# Tuning a minibinder against a bacterial Major royal jelly protein

The target is Major royal jelly protein, from bacteria.

Target sequence: MKNHIIFSLVFTLISCNTTIKKQALKNLEQPIGTLEIVAEMDINPGNVAVSNEGRIFSSIHPIRAKKLQLVEITSKNTYVPFPNKQIQSTAETKSDDKLDAPLGILFDNQNRLWVVDAGLNIGKTRLFAYNIDTKKELFHFDIPKELAPNTSFVQDVAVDEKNGFAYLADFGNPGIIVVDINNNNFRKIIDLPSMQAEDIDMVIDNKVQYFMGNPARIGLNPITLSADRETLYFGAMSGTKWYHLPTQPIRSGKEDSEITKLISVLGKKPISDGVATDDVANHYFTNIQNNSIDILSKTGILSTLKKDKLLDWPDNVRIYKDWLYIAVNQLHKSPAFTGEKDISEAPFRILRLKYR

Starting binder: DDDDDEEELEELEEAFKKMMKNMKKQFKKFEKERKKFLKSGGDDDGRERLRKEQQFLFVMMLKEFIRWLQKIDDVEDRMEER

Structure prediction before any mutation:
């Protein structure tokens, strides 16, 4: 591997300047494709998010047994409730003052932790943002019932901190909910061809996956933004098409019919639960069928970056420096998918993958 | 107490079996109706109504499952803490 060659070369030169060479050895890059275990836990992560300082946060997937909804991972095998224990809930303590069913979490470029809570028990979809140093809530949005009705499951988010907009993916009542952060205004963009599940089977280990006794067909889920915040990308989990949409017409208040005409196919995607988009418009998908992270390049080529047994249902992926951080939860081994017993096996993991 | 928690767990496990049976039955009924509608030449308004009905069933079942799961987790934690 390149690291062994570089390491040997550095050792050959060390005889003249050992202190500087020791520091250079510490800074050697891991090769692209290196997969590392960041955390091993007894909890079932939903999504992972990583701050500018490298602090790691995880939601707990709503379809797994839990009494914590949001945690900070503080070491390879420890975690604490975030922002605190009091905001966590059990089946008996659900209320407006507590977390209910958060899943989508991410950091924006201003290092604010955004949390999408589908509010499945309290019947109210919410979007929060936290300052992770003070633990104070910076934003709180209750999504209007007419946009997130009882048929909604709003579970992922992309944030345009530059222009003050958030884009929420609703797979239950398919649509993209747009939050105008600065004006507390909301709209929903609906385009069923791009936001519904395709009629394709989800196949893992040569087995068609079932959810609650029916073939899994899951719509609008992965959603992300270009680095300049001018392009919104999205697709269905059970879908092979990656769509894009300019954000400027949305921000300027154009009519829905004008906006939906601008939705077009960018390229192909695997059946995937999550996505991350880098600063040069490469897209990294969690390929749940093949235990892999796949890449759709800016030139439109879809390929596999890394396949590994540890990627046993990669749920989401987030970029932090030269690494992709991946929450892995074995979701297809839960009773909702098996229809019987939970056959997942602890520990559950946060992984990271060197992508550049 | 331990006896009450064990009884609750058994009741919840039986409730899960009933929930799965009911969900399969509701989806089979929906699929039969969908197939009939499509064979009769179904229009776009009818297709949209069927899709919305399917999504409603899916989300309601998902919410019911999540509530059940949280109750199981609470009972199991109480039993472990004793």
């Amino acid at each position: 591997m390149k690291n062994h060659i570089i390491f040997s070369l550095v050792f050959t030169l060390i005889s003249c300047n050992t202190t500087i060479k020791k520091q250079a050895l510490k800074n050697l890059e891991q090769p692209i494709g290196t997969l590392e275990i960041v955390a091993e836990m007894d909890i079932n992560p939903g999504n992972v998010a990583v701050s500018n300082e490298g602090r790691i946060f995880s939601s707990i997937h709503p379809i797994r047994a839990k009494k914590l909804q949001l945690v900070e991972i503080t070491s390879k095998n420890t975690y604490v409730p975030f922002p605190n224990k009091q905001i966590q809930s059990t089946a008996e303590t659900k209320s407006d003052d507590k977390l209910d069913a958060p899943l989508g979490i991410l950091f924006d470029n201003q290092n604010r932790l955004w949390v999408v809570d589908a509010g499945l028990n309290i019947g109210k979809t919410r979007l929060f943002a936290y300052n992770i140093d003070t633990k104070k809530e910076l934003f709180h949005f209750d999504i209007p019932k007419e946009l997130a009705p009882n048929t909604s499951f709003v579970q992922d988010v992309a944030v345009d901190e530059k222009n003050g907009f958030a884009y929420l993916a609703d797979f239950g009542n398919p649509g993209i909910i747009v939050v105008d952060i600065n004006n507390n205004n909301f709209r929903k963009i609906i385009d069923l061809p791009s936001m519904q599940a395709e009629d394709i089977d989800m196949v893992i280990d040569n087995k068609v996956q079932y959810f609650m006794g029916n073939p899994a067909r899951i719509g609008l889920n992965p959603i992300t933004l270009s680095a300049d915040r001018e392009t919104l990308y999205f697709g269905a989990m059970s879908g092979t098409k990656w769509y894009h949409l300019p954000t400027q017409p949305i921000r300027s208040g154009k009519e829905d019919s004008e906006i939906t005409k601008l939705i077009s196919v960018l390229g192909k995607k695997p059946i995937s639960d999550g996505v991350a988009t880098d600063d040069v418009a490469n897209h990294y998908f969690t390929n749940i069928q093949n235990n892999s992270i796949d890449i759709l390049s800016k030139t439109g080529i879809l390929s596999t970056l890394k396949k590994d047994k540890l990627l046993d249902w990669p749920d989401n992926v987030r970029i932090y420096k030269d690494w992709l951080y991946i929450a892995v939860n074995q979701l297809h081994k839960s009773p909702a998918f098996t229809g019987e017993k939970d056959i997942s096996e602890a520990p559950f993991r946060i992984l990271r993958l060197k992508y550049r | 107490d331990d006896d009450d928690d064990e009884e609750e767990l058994e009741e919840l496990e039986e409730a899960f079996k009933k929930m799965m049976k009911n969900m399969k039955k509701q989806f089979k009924k929906f699929e039969k109706e969908r197939k009939k509608f499509l064979k009769s030449g179904g229009d776009d308004d009818g297709r949209e109504r069927l899709r919305k009905e399917q999504q409603f069933l899916f989300v309601m079942m998902l919410k019911e499952f999540i509530r059940w799961l949280q109750k199981i987790d609470d009972v199991e934690d109480r039993m472990e803490e004793r």

Every structure and binding effect described here is computed rather than measured.

## Step 1: F65L

Does binder position 65, on the second helix, need an aromatic ring? Phe65 rests against the target's Ile63, Met212, Pro335 and Ala336.

Result: The mutation is predicted to be tolerated, and the starting design remains the current lead. Leucine keeps Met212 and Ala336 and trades the others for target Phe211, so a smaller hydrophobic group seems adequate.

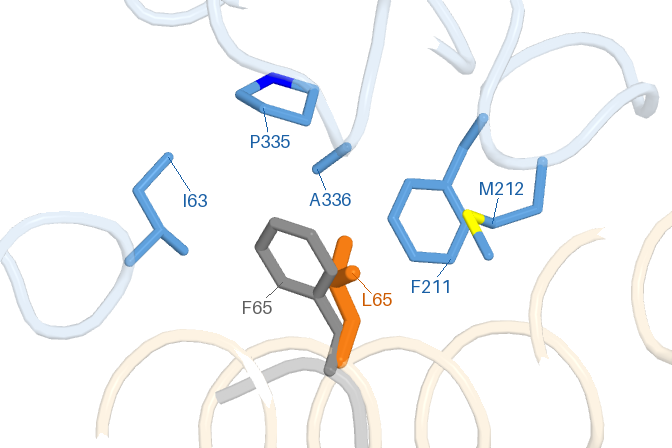
F65L beside target Ile63, Phe211, Met212, Pro335 and Ala336, with the old side chain gray, the new one orange and target residues blue. Here and below, any dashes link polar atoms that lie close in one sampled model; the text counts only contacts that most of the models share.

## Step 2: F16R + R51N

What happens when both helices change at once? Binder Phe16, on the first, lies against target Pro335 and Gly339, while Arg51, on the second, leans on target Gln196.

Result: The pair scores about level with the lead and is not kept. Both new side chains only graze the target, suggesting that the original contacts contribute little in this design.

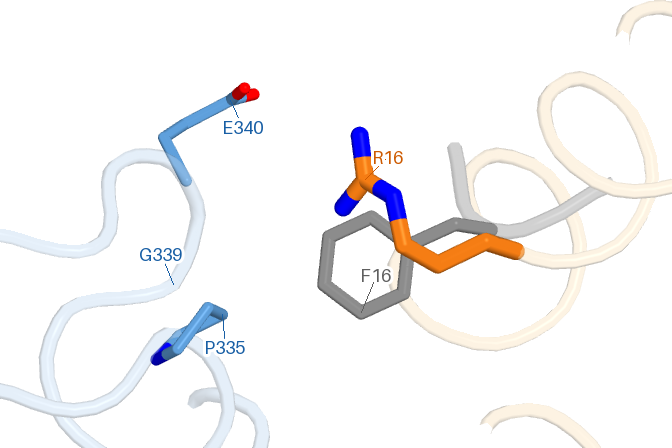
F16R with target Pro335, Gly339 and Glu340.

## Step 3: L62Y + E81K

How do a bigger ring and a reversed charge fare together? Binder Leu62 sits among target Phe153, Phe171 and Phe211, and Glu81, at the end of the second helix, forms a salt bridge with target Lys67.

Result: The combination is predicted to be tolerated, leaving the lead unchanged. Tyrosine retains Phe153 and Phe211, while Lys81 finds no lasting partner. That terminal salt bridge may be dispensable.

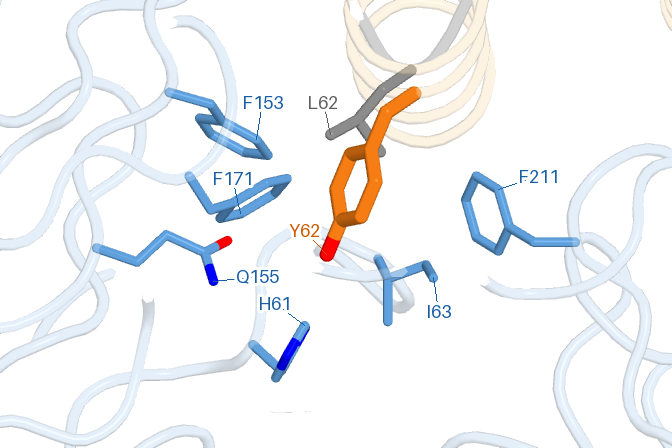
L62Y among target Phe153, Phe171 and Phe211.

## Step 4: V59L + D73R

What do longer side chains do along the second helix? Binder Val59 touches target Thr151 and Gly172. Asp73 meets target Ala65 and Lys66 and hydrogen-bonds to the backbone of Lys67.

Result: Predicted binding hardly moves, so the lead stays. Leu59 keeps valine's partners, and Arg73 touches only Lys66. A positive charge beside lysines might be expected to hurt, but the pair shows no net cost.

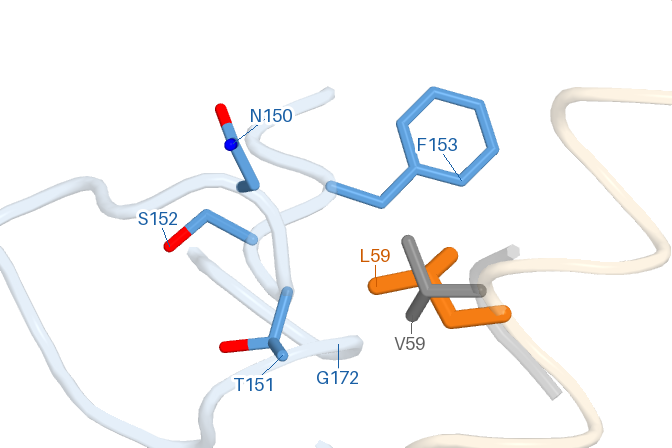
V59L near target Thr151 and Gly172.

## Step 5: F58V + I66L

How does the target respond to reshaped hydrophobic side chains in the middle of the second helix? Binder Phe58 contacts target Phe171, Phe211 and Ile218, and Ile66 contacts target Pro62 and Ile63.

Result: The pair is predicted to be advantageous and becomes the current lead. Val58 holds on to Phe211 alone, while Leu66 keeps Ile63 and reaches target Leu120 in place of Pro62. The helix may settle more comfortably, though neither mutation can be credited separately.

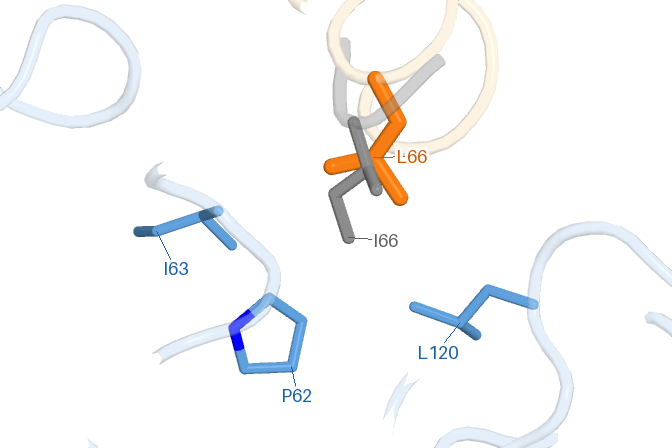
I66L with target Pro62, Ile63 and Leu120.

## Step 6: F65E

Can position 65 take a charge? In the current lead, binder Phe65 nestles against target Met212, Pro335 and Ala336.

Result: Glutamate scores below the lead and is dropped. It retains only Met212, and the binder's Phe16 and Met20 also lose contacts. Since leucine is tolerated here, the likely problem is a carboxylate in nonpolar surroundings.

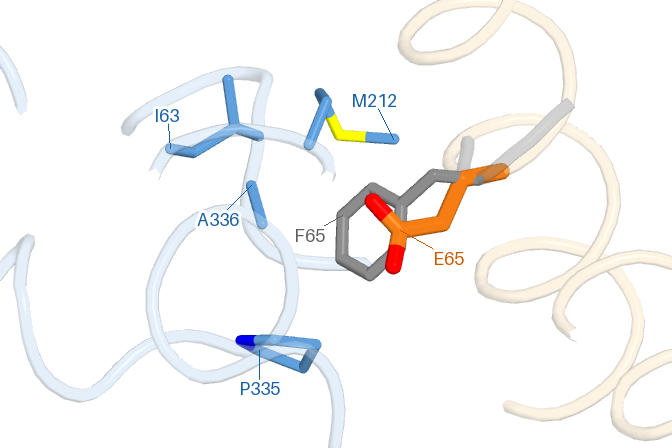
F65E beside target Met212, Pro335 and Ala336.

## Step 7: Q54G + L69E

What follows from removing one side chain and making another acidic? Binder Gln54 brushes target Asn214, and Leu69 lies against target Ile63, Arg64 and Ala65.

Result: These mutations are predicted to be damaging and are discarded. Glu69 forms a salt bridge with Arg64 but gives up leucine's packing, and binder Gln70 loses its hydrogen bond to target Asn121. Gly54 makes no steady contact and may destabilize the helix, so either mutation could be responsible.

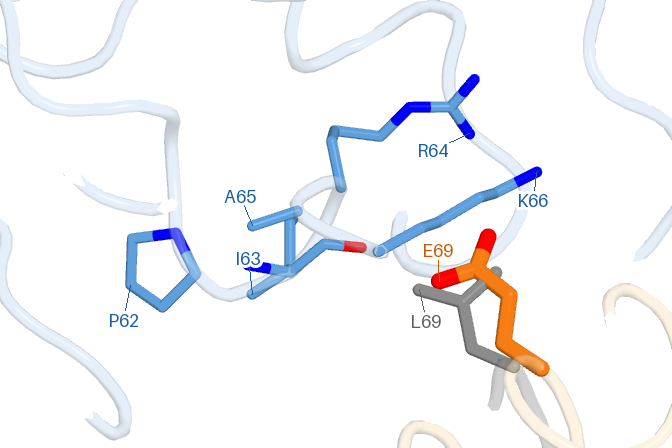
L69E with target Ile63, Arg64 and Ala65.

## Step 8: D74T

Does the charge at position 74 matter? Binder Asp74, late in the second helix, sits close to the target's Glu92, another acid.

Result: Threonine scores above the lead, and this design takes over. Thr74 only skims target Ala91 and Glu92, so the predicted gain probably comes from relieving repulsion between negative charges.

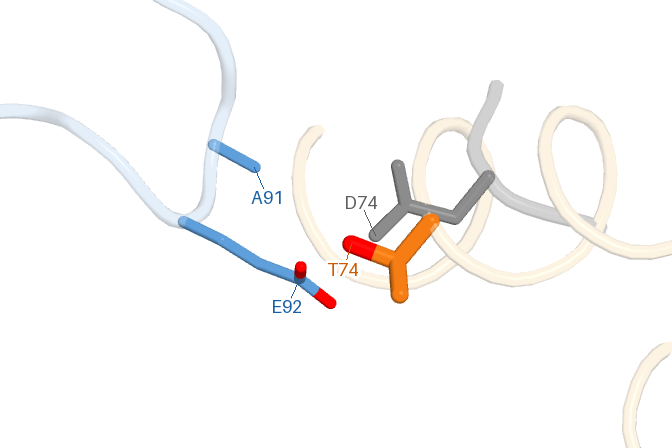
D74T next to target Ala91 and Glu92.

## Step 9: R51K + K52L

What about changing neighboring basic residues early in the second helix? Binder Arg51 rests on target Gln196, which Lys52 scarcely reaches.

Result: The combination is predicted to be advantageous and is carried forward. Lys51 keeps Gln196 and hydrogen-bonds to the backbone of target Ala197. Leu52 settles against target Pro174 and Leu192, and its backbone bonds to Gln196. Binder Met23, Glu48 and Gln54 also gain hydrogen bonds. Covering a nonpolar patch with leucine is a plausible explanation, but the mutations are not tested apart.

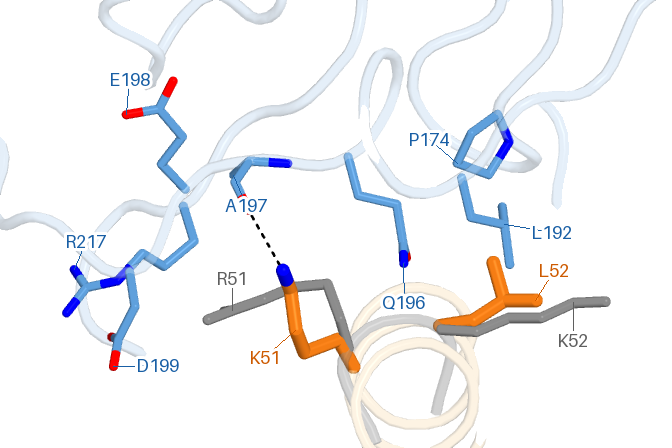
R51K + K52L with target Pro174, Leu192, Gln196 and Ala197.

## Step 10: F56Q + R67I

What if one position turns polar and another nonpolar? Binder Phe56 touches target Thr151 and Asn173, while Arg67 has no stable target partner in the current lead.

Result: The pair is predicted to be tolerated but is not adopted. Gln56 keeps Thr151, and Ile67 stays clear of the target. Some hydrogen bonds gained in step 9 disappear without an evident penalty, so they may not be the source of that gain.

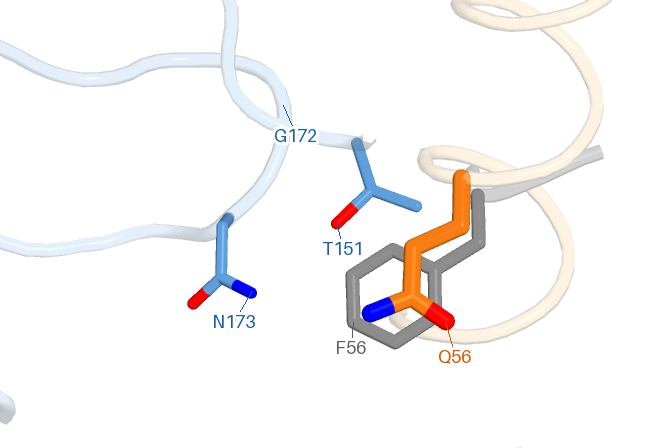
F56Q near target Thr151 and Asn173.

## Step 11: Q54R + Q55S

How do other polar groups compare with the binder's adjacent glutamines? Gln54 hydrogen-bonds to target Asn214, and Gln55 lies against target Phe171.

Result: The variant scores on a par with the lead, which stays in place. Arg54 bonds to the backbone of target Pro215 and touches Arg217, while Ser55 bonds to the backbones of target Phe171 and Gly172. One set of polar contacts apparently substitutes for another.

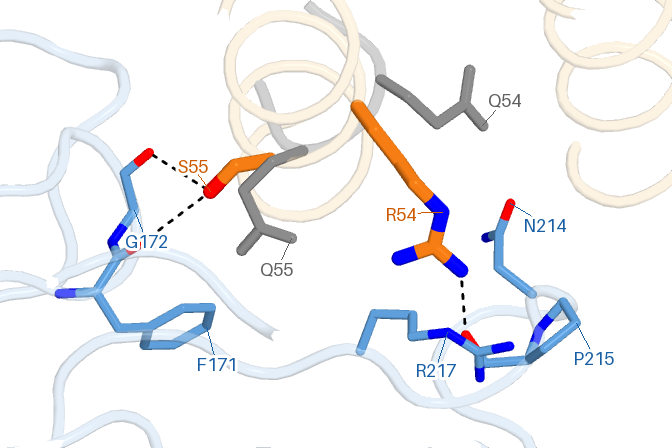
Q54R + Q55S with target Phe171, Gly172, Asn214, Pro215 and Arg217.

## Step 12: M23I + K24Q

How sensitive is the middle of the first helix? Binder Met23 presses on target Met212 and bonds through its backbone to Asn214, while Lys24 covers target Gly213.

Result: The pair is predicted to be severely damaging and is rejected. Ile23 still touches Met212 and Gln24 gains a hydrogen bond to the Gly213 backbone, but binder residues 23 and 54 both lose their bonds to Asn214. Branched isoleucine may fit this loop less well than flexible methionine, although the contacts do not explain so large a drop.

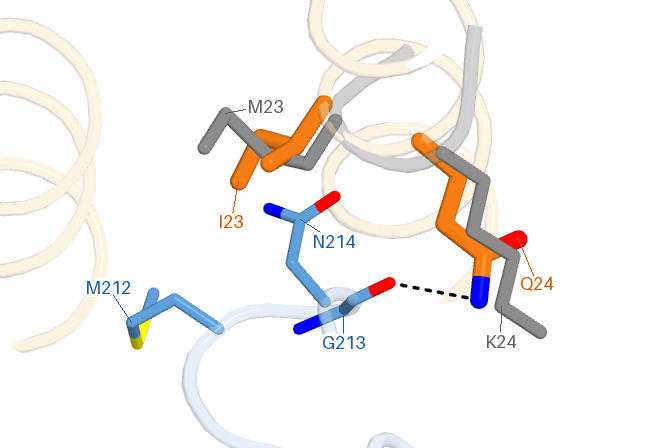
M23I + K24Q along target Met212, Gly213 and Asn214.

## Step 13: F56Q

What does this mutation do without R67I? The lead's Phe56 still contacts target Thr151 and Asn173.

Result: Alone, it is again predicted to be tolerated, and the lead is unchanged. Gln56 retains only Thr151, as in step 10. These polar neighbors seem to have little need for an aromatic ring.

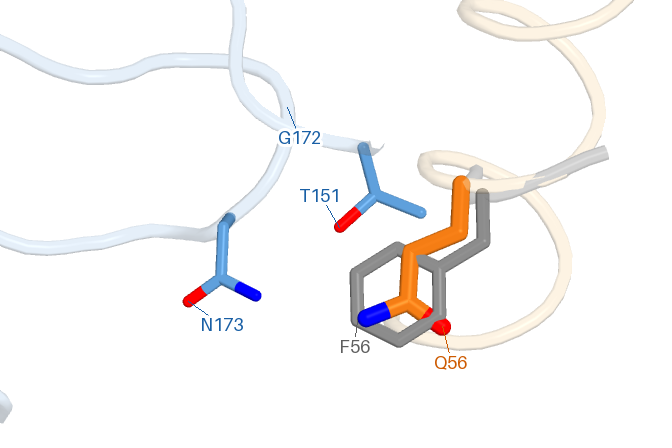
F56Q on its own, with target Thr151, Gly172 and Asn173.

## Step 14: L62Y

How does tyrosine fare by itself in the current lead? Binder Leu62 now sits against target Phe153, Phe211 and Met212.

Result: It scores below the lead and is set aside. Tyr62 keeps both phenylalanines and reaches target Ile63 and Leu120, but it leaves Met212, as do binder Met23 and Val58. The ring may crowd the repacked interface. Its tolerance in step 3, in the starting design and alongside E81K, suggests that context matters.

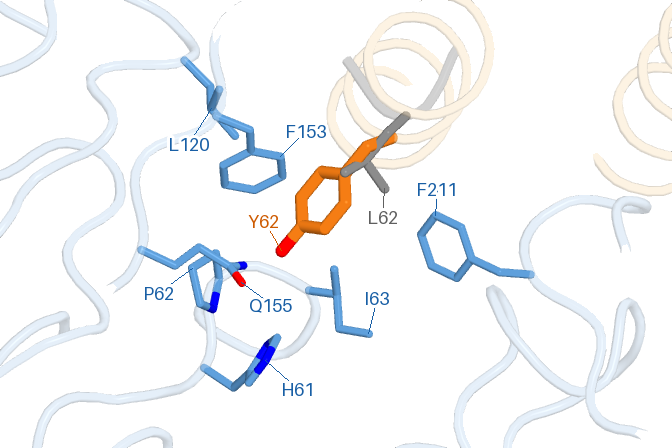
L62Y among target Ile63, Leu120, Phe153 and Phe211.

## Step 15: F27Y + R67I

Does an extra hydroxyl on the first helix, paired with isoleucine at position 67, change anything? Binder Phe27 lies over target Asn214 and Pro215, and Arg67 remains unengaged.

Result: Predicted binding is essentially unchanged, and neither mutation is kept. Tyr27 makes the same contacts, suggesting that its hydroxyl adds little. Ile67 again has no steady partner.

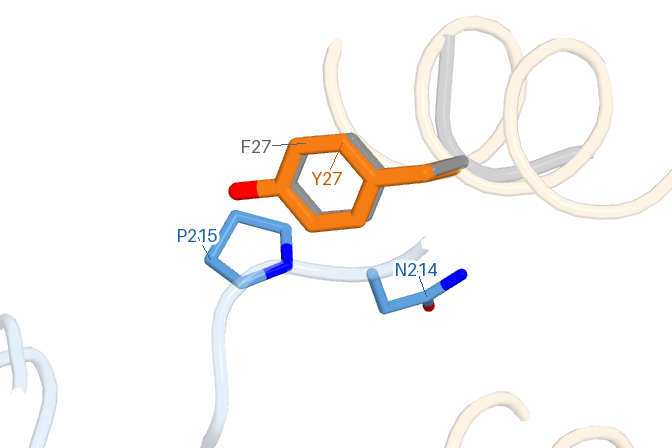
F27Y over target Asn214 and Pro215.

## Step 16: L62T

What about a smaller, more polar residue in place of binder Leu62, which contacts target Phe153, Phe211 and Met212?

Result: Threonine is predicted to be tolerated, though it does not displace the lead. It touches the same residues only lightly. In this design, underfilling the site appears less costly than overfilling it.

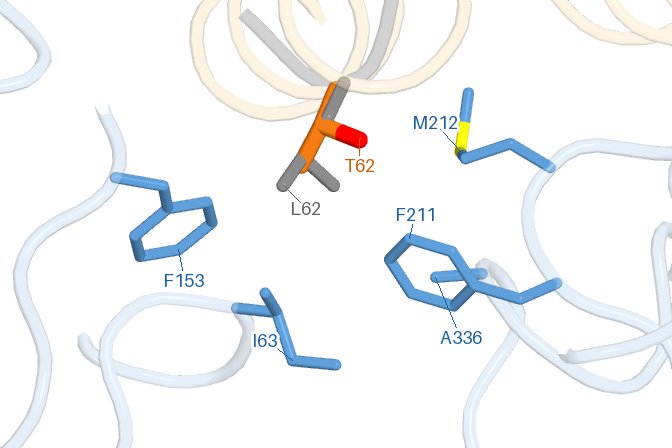
L62T with target Phe153, Phe211 and Met212.

## The final design

The best design comes from step 9 and carries R51K + K52L + F58V + I66L + D74T. It scores far above the start, with a confidently predicted interface.

Final binder: DDDDDEEELEELEEAFKKMMKNMKKQFKKFEKERKKFLKSGGDDDGRERLKLEQQFLVVMMLKEFLRWLQKIDTVEDRMEER

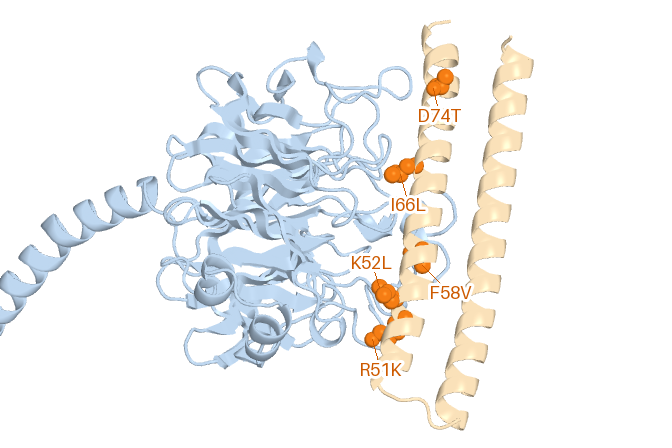
The whole final complex, with the target pale blue, the binder pale orange and side chains that differ from the start as orange spheres.

## What this target wants from a binder

The predictions favor a hydrophobic stripe along the binder's second helix: Val58 and Leu62 against target Phe211 and Met212, phenylalanine or leucine at 65 near Met212 and Ala336, and Leu66 against Ile63 and Leu120. They also favor Leu52 over target Pro174 and Leu192, paired with Lys51, and a neutral threonine at 74, which hydrogen-bonds to target Glu92 in the final model.

On the first helix, the models support keeping Met23 and Lys24 against the target's Met212 to Asn214 loop. Binder positions 27, 54, 55, 56 and 67 look more forgiving.

The predictions argue against acidic residues at binder positions 65 and 74, tyrosine at 62 in the repacked interface, and the combinations Q54G + L69E and, above all, M23I + K24Q.